The surface this binder covers is a mostly helical face of an ANTAR domain-containing protein from Streptomyces, where a greasy patch of alanine, valine, isoleucine, leucine and tryptophan is edged by charged side chains. ANTAR domains are best known for binding RNA. Poses and binding effects alike are computed, judged by a model from the predicted interface, and nothing here has been measured.

Target sequence: MSGTDLFRTGRDTQLHSVAAVWESAGFPPASALRHAEICLTLAGHDDRDRLIAAMWANHGFPPADAVQRAEICLILAAPTPSAGTRNRKRKKEAK

Starting binder, a 92-residue minibinder: SMSPKERAKAAVNDYRFLRRVLITTKGRLQEAGDEEGIRTADAFLAEVEPLLAQAQEVQKDAGEASIPELDELEKKPAAIQLRILNFARSKQ

A model of the two together, with the target as the first chain:
């Protein structure tokens, strides 16, 4: 019955990585998760850098810091970069 | 203006953020088998972890006497963050 959770493992790994970044900045777990969901959604938009930076700035981070935090979120949300000769990608499982 | 207690909390959050970014980045580098990248991430962690510990100690009893130490702790996160970001960029 819980088999559908396995089909979300890869997305859960990305979501967890970004949520941990928001949580470490002082956001409660539920809020950090919602911010991470928004970041993953915005990653597909042309304005993703500006929009995610606005999320950080809205919480009081100075503009230059907010832009850097936004880029960090996008880098950490992306799949592992092509390593060329690397073996097949391994997903990170929650423990 | 922020109280010493509020400044200490903000400093702790800044260094915790940097530490978390490094841990996550290192995990991705481990999955990719990038040994040079892992060593670089560990070097950043060795820089950040003592500063986090220092900020946490200040936070325990932050007051007016803490202000010189808070001034020092507040100077470093921006430059370290930019260096970490440039490192992460280089691995894309």
């Amino acid at each position: 019955m819980s088999g559908t959770d396995l089909f979300r493992t890869g997305r859960d790994t990305q979501l967890h990585s970004v949520a941990a970044v928001w949580e470490s900045a002082g956001f409660p777990p539920a809020s950090a998760l919602r911010h991470a969901e928004i970041c993953l959604t915005l990653a597909g938009h042309d304005d993703r850098d500006r929009l995610i930076a606005a999320m950080w700035a809205n919480h009081g981070f100075p503009p230059a810091d907010a832009v850097q935090r936004a880029e960090i979120c996008l880098i950490l949300a992306a799949p592992t970069p092509s390593a060329g000769t690397r073996n097949r990608k391994r997903k990170k499982e929650a423990k | 203006s922020m109280s010493p207690k509020e400044r200490a909390k903000a400093a702790v959050n800044d260094y915790r953020f940097l530490r978390r970014v490094l841990i996550t980045t290192k995990g991705r580098l481990q999955e990719a088998g990038d040994e040079e990248g892992i060593r670089t991430a560990d070097a950043f962690l060795a820089e950040v972890e003592p500063l986090l510990a220092q900020a946490q100690e200040v936070q325990k009893d932050a007051g007016e006497a803490s202000i010189p130490e808070l001034d020092e702790l507040e100077k470093k996160p921006a430059a370290i963050q930019l260096r970490i970001l440039n490192f992460a960029r280089s691995k894309q």

Two binder helices do most of the work. On helix 1, Phe17 sits on the target's Val21, Trp56, Arg69 and Ile72, Arg20 lies along Ala20, Val21 and Ser24, Thr24 touches Leu76, and Asp14 forms a salt bridge with Arg69. On helix 3, Gln81 hydrogen-bonds to Asp65 and Gln68, Leu85 packs against Gln68 and Glu71, Ala88 touches Ile75, and Arg89 pairs with Glu71. Each design below changes the working design, which is the best one so far.

Tagged I80L; the binder now binds the target much less readily, by prediction, so the working design stays. Ile80 is on helix 3 and has no steady contact with the target. The variant's pose is too uncertain to read, so the contacts don't explain the drop, even though the swap only reshapes a nonpolar side chain.

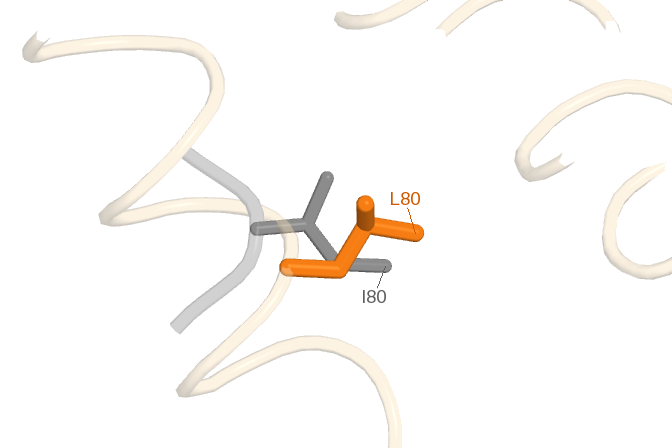
I80L on the binder, with the old side chain gray and the new one orange, laid onto the earlier design's pose; no target residue is close enough to be drawn. Here and below, any dashes link polar atoms that lie close in one sampled model; some don't hold up in repeat predictions, and the text doesn't count them.

Change: D14V, on helix 1. Predicted effect on the binder's hold on the target: far looser, and the change is dropped. Asp14 makes a salt bridge with the target's Arg69. Valine carries no charge and cannot replace it, which probably matters here, though the new pose is too unsure to show what takes its place.

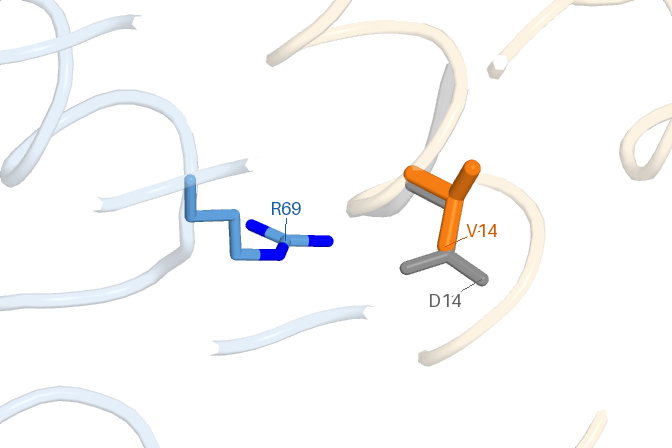
D14V laid onto the earlier design's pose, with the target's Arg69.

The model suggests that R16K leaves affinity for the target about where it was, and the working design is kept. Arg16, on helix 1, only grazes the target's Ser24, and Lys16 does the same. Both side chains are long and positively charged, so a similar result is plausible. Elsewhere, the binder's Arg28 picks up packing on Thr80.

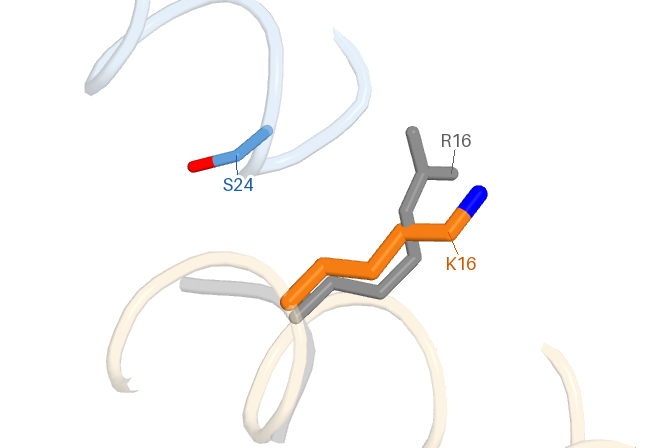
R16K on the binder, beside the target's Ser24.

For the A32G variant, the predicted strength of binding persists, and Ala32 stays in the working design. At this position near the end of helix 1, the binder's backbone hydrogen-bonds to the target's Arg86. With glycine that contact is no longer steady. Since the prediction hardly moves, the bond probably contributes little.

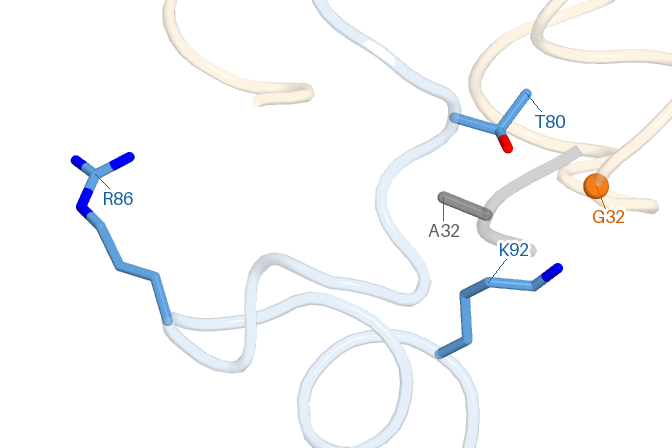
A32G on the binder, with the target's Thr80, Arg86 and Lys92.

The verdict on L85M is strongly reduced binding, as predicted, and the change is not carried forward. Leu85 packs on the target's Gln68 and Glu71 from helix 3. Methionine is also nonpolar, so loss of greasiness is not an obvious cause. With no dependable pose for the variant, the reason stays open.

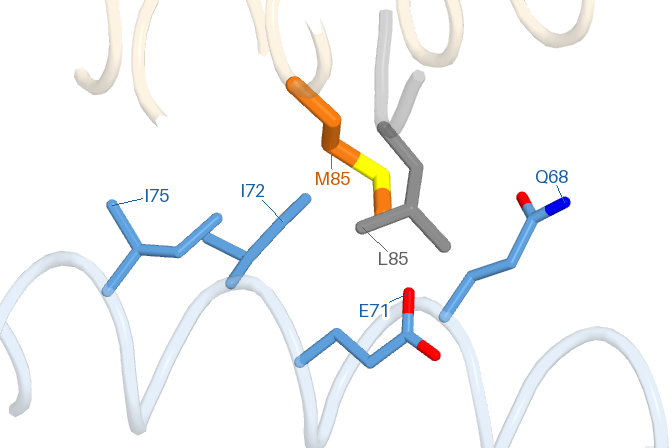
L85M on the binder, with the target's Gln68, Glu71, Ile72 and Ile75.

Tagged Q81I; the binder is now expected to bind the target less readily, and the working design keeps its glutamine. Gln81, on helix 3, hydrogen-bonds to the target's Asp65 and Gln68. Isoleucine's side chain can't form hydrogen bonds, so losing that polar match is a likely cause, though the variant's own contacts can't be trusted.

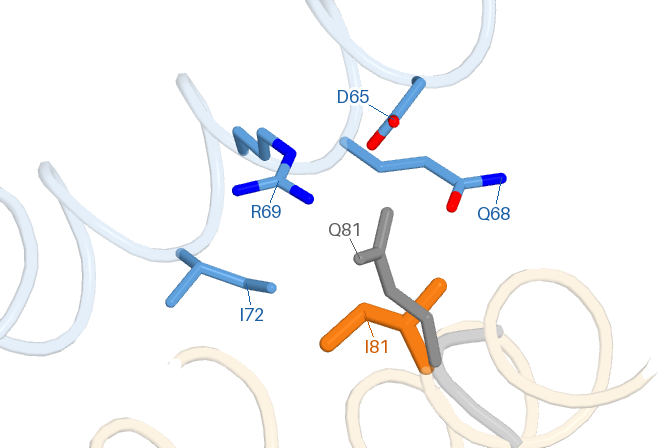
Q81I laid onto the earlier design's pose, with the target's Asp65, Gln68, Arg69 and Ile72.

Change: G33K, in the loop after helix 1. Predicted effect on the binder's hold on the target: neither tighter nor looser, to any clear degree, so the change is left out. Neither Gly33 nor Lys33 has a steady target contact. The binder's Glu31 gains a hydrogen bond to Thr80, with no visible benefit.

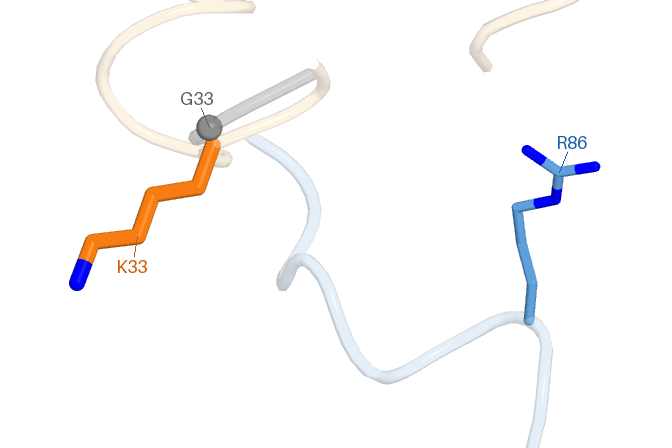
G33K on the binder, near the target's Arg86.

The model suggests that R89Y leaves affinity for the target far lower than before, and Arg89 remains in the working design. From helix 3, Arg89 both packs on the target's Glu71 and forms a salt bridge with it. Tyrosine lacks the positive charge for that pairing, a probable reason for the loss. The variant's placement is itself unreliable.

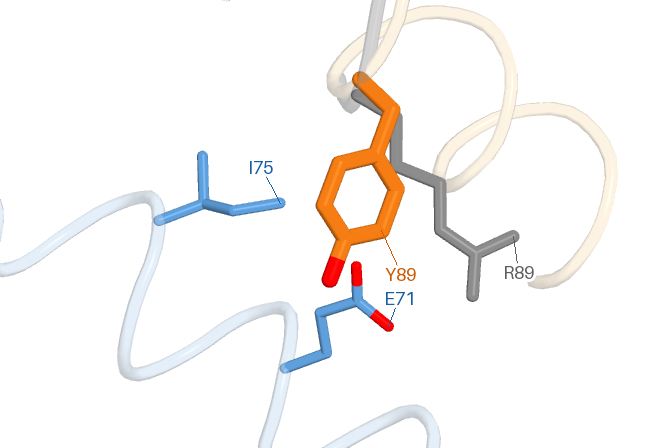
R89Y laid onto the earlier design's pose, with the target's Glu71 and Ile75.

For the T24H variant, the strength of binding shrinks in the prediction, and the change goes no further. Thr24, on helix 1, packs on the target's Leu76. Histidine is larger and more polar, so it may suit this nonpolar neighbor poorly, but no reliable pose is available to confirm it.

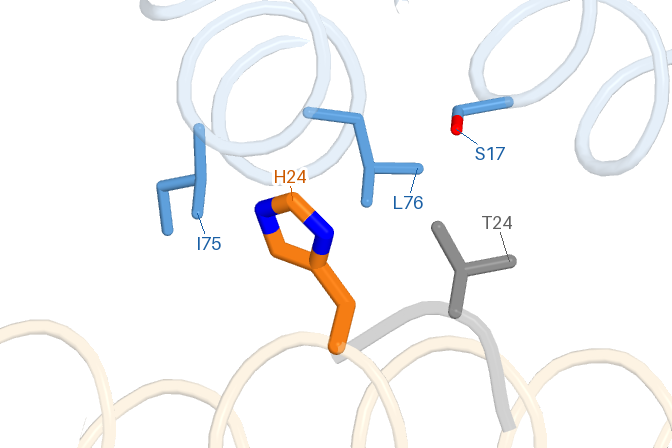
T24H on the binder, with the target's Ser17, Ile75 and Leu76.

The verdict on A88L is improved binding, as predicted, and this becomes the working design. Ala88, on helix 3, reaches only the target's Ile75, while Leu88 covers both Ile72 and Ile75. A larger nonpolar side chain against two isoleucines plausibly accounts for the gain. Arg28 also packs on Thr80 now, while Arg89 loses its packing on Glu71.

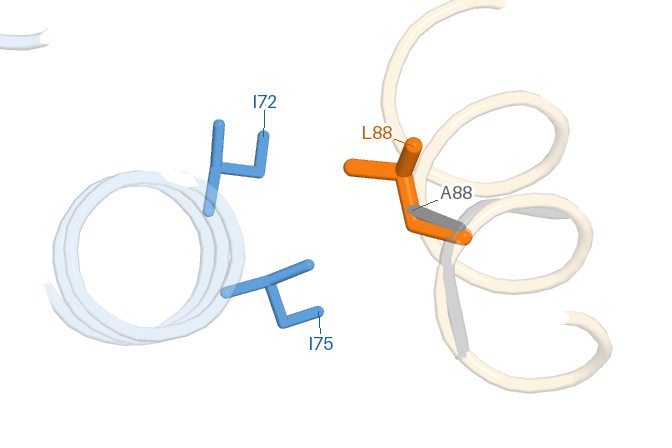
A88L on the binder, with the target's Ile72 and Ile75.

Tagged T24I; the binder now binds the target more readily, in the model's view, and the change is carried forward alongside Leu88. Thr24 touches Leu76 alone, whereas Ile24 packs on both Ser17 and Leu76. Its extra nonpolar surface is a reasonable explanation. Arg28 loses a hydrogen bond to Thr80, evidently at no net cost.

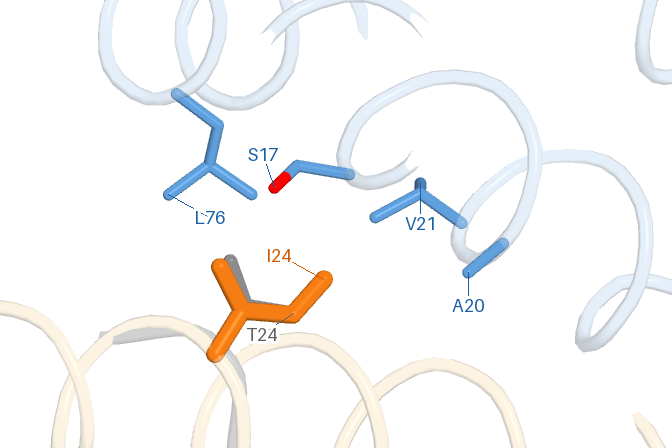
T24I on the binder, with the target's Ser17, Ala20, Val21 and Leu76.

Change: R20K, on helix 1. Predicted effect on the binder's hold on the target: about the same, neither tighter nor looser, and the working design stands. Lys20 packs on Ala20, Val21 and Ser24 of the target, just as Arg20 does. Another long side chain seems to serve equally well. Phe17 also gains contact with Ala25.

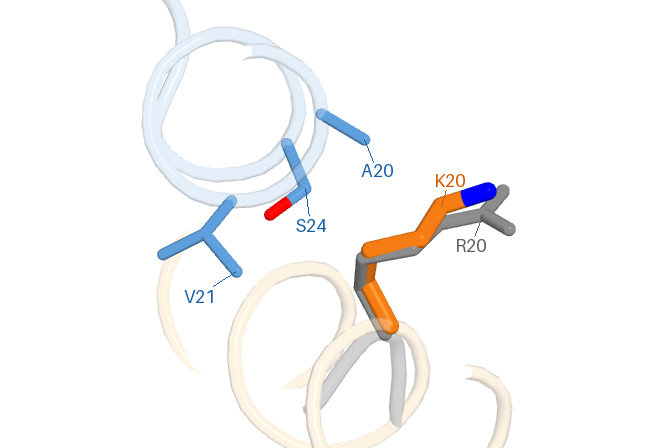
R20K on the binder, with the target's Ala20, Val21 and Ser24.

The model suggests that P77K leaves affinity for the target far higher than before, and it joins the working design. Pro77, on helix 3, has no steady target contact; Lys77 forms a salt bridge with Asp65, despite sitting near the like-charged Arg69. That new pairing probably helps. It comes with costs: Asp14 now lies close to Asp65, and the side chains of Arg16 and Arg28 lose hydrogen bonds to the backbone of Ser24 and Ile75.

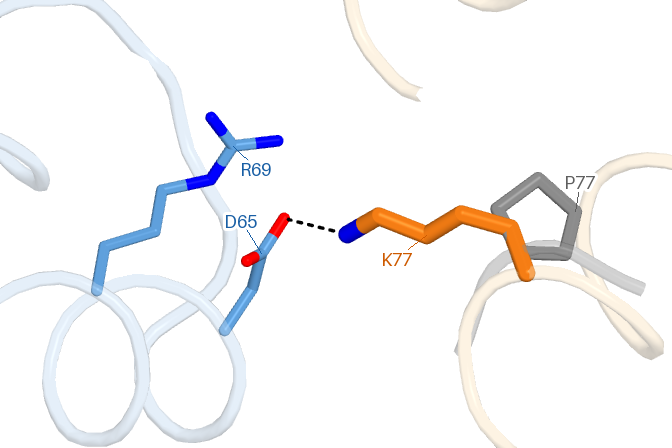
P77K on the binder, with the target's Asp65 and Arg69.

For the D14Y variant, the predicted strength of binding shrinks sharply, and the working design keeps Asp14. That aspartate still has its salt bridge with the target's Arg69, although it also sits near the like-charged Asp65. Tyrosine is normally uncharged and can't restore the salt bridge, the likeliest problem, but its pose can't be relied on.

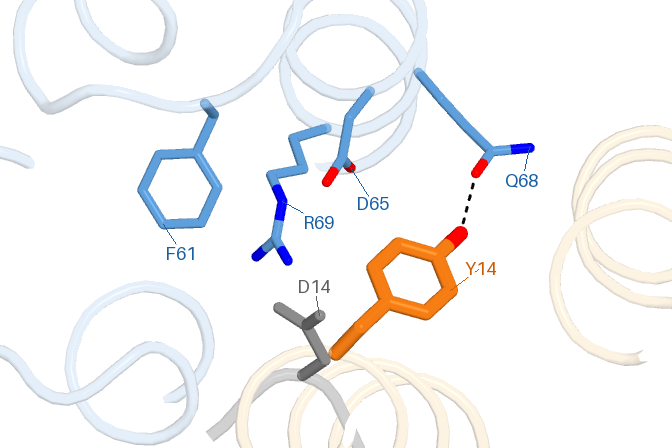
D14Y on the binder, with the target's Phe61, Asp65, Gln68 and Arg69.

The verdict on S90G is essentially unchanged binding, again a prediction, and the change is not adopted. Ser90, near the end of helix 3, has no steady contact with the target, and neither does Gly90. With no interaction to lose, a flat result is unsurprising.

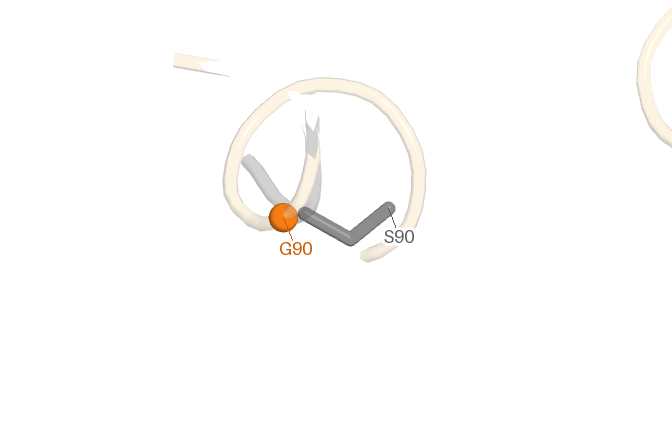
S90G on the binder; no target residue is close enough to be drawn.

Tagged R20Q; the binder is predicted to bind the target about as before, and Arg20 stays. Gln20 still packs on Ala20, Val21 and Ser24, even without a positive charge. That suggests packing matters more than charge here. Arg16 also regains its hydrogen bond to the backbone of Ser24.

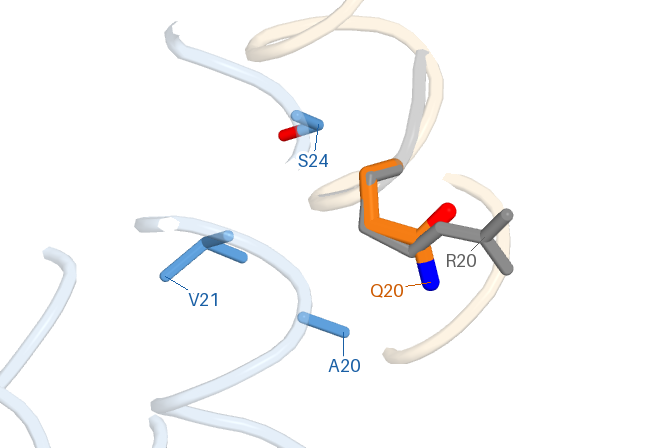
R20Q on the binder, with the target's Ala20, Val21 and Ser24.

Change: F17Y, on helix 1. Predicted effect on the binder's hold on the target: roughly nil, and the working design keeps phenylalanine. Phe17 packs on Val21, Ala25, Trp56, Arg69 and Ile72. Tyr17 keeps Val21, Ala25 and Arg69, gains Ser24, and gives up Trp56 and Ile72, while Ile24 loses Leu76. The retained aromatic ring may be enough to offset those losses.

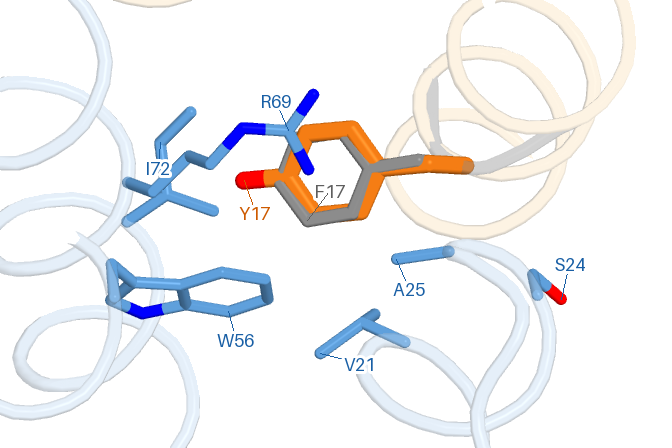
F17Y on the binder, with the target's Val21, Ser24, Ala25, Trp56, Arg69 and Ile72.

The model suggests that K77Y leaves affinity for the target far lower than before, so Lys77 is retained. Tyr77 hydrogen-bonds to Asp65 and Arg69 and packs on Asp65, yet the salt bridge to Asp65 is gone. Losing the positive charge is the probable cause. Nearby, Gln81 packs on Gln68 instead of hydrogen-bonding to it.

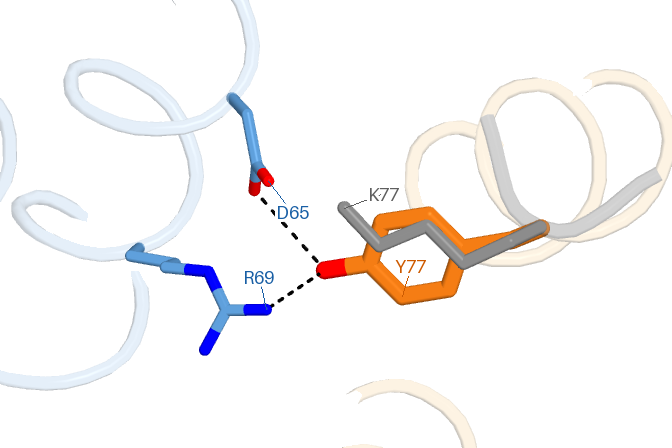
K77Y on the binder, with the target's Asp65 and Arg69.

For the I24F variant, the predicted strength of binding shrinks greatly, and the working design keeps Ile24. Phe24 still packs on Ser17 and Leu76, and Arg28 even gains a hydrogen bond to the backbone of Ala78. The contact list therefore doesn't explain the loss; the bulkier aromatic ring may simply fit badly.

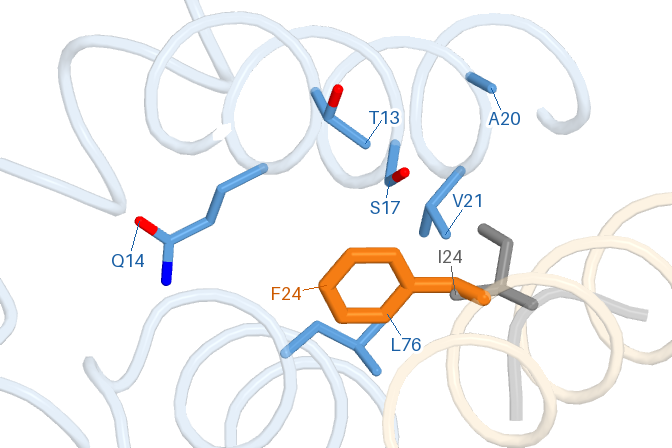
I24F on the binder, with the target's Thr13, Gln14, Ser17, Ala20, Val21 and Leu76.

The best design overall is therefore the start plus A88L, T24I and P77K, and it is predicted to bind far better than the start.

Final binder: SMSPKERAKAAVNDYRFLRRVLIITKGRLQEAGDEEGIRTADAFLAEVEPLLAQAQEVQKDAGEASIPELDELEKKKAAIQLRILNFLRSKQ

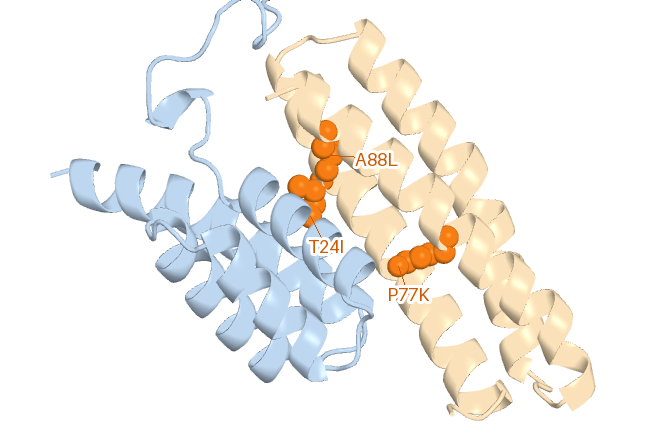
The whole final complex, with the target pale blue, the binder pale orange, and the side chains that differ from the start shown as orange spheres.

So what does this target want from a binder? The predictions favor nonpolar side chains over its greasy patch, sized to the spot. Position 88 does better with leucine than alanine, against Ile72 and Ile75. Position 24, facing Ser17 and Leu76, favors isoleucine over threonine, while histidine and phenylalanine both fare badly. Position 17 wants an aromatic ring, and either phenylalanine or tyrosine will do. Position 85 favors leucine over methionine, for reasons the contacts leave open.

Around that patch, charges should find their opposites. Keep an acid at 14 for Arg69 and arginine at 89 for Glu71; the uncharged replacements tried at both look costly. Lysine at 77, facing Asp65, is far better than proline or tyrosine. Glutamine at 81 suits Asp65 and Gln68 better than isoleucine does. Position 20 is forgiving: arginine, lysine and glutamine all pack on Ala20, Val21 and Ser24 with similar results.

Avoid trading a charged partner for an uncharged side chain, or assuming that a bigger group is always better. Don't take a residue without target contacts for a free choice, either: Ser90 and Gly33 tolerate the changes tried, but Ile80 does not, and the contacts can't say why.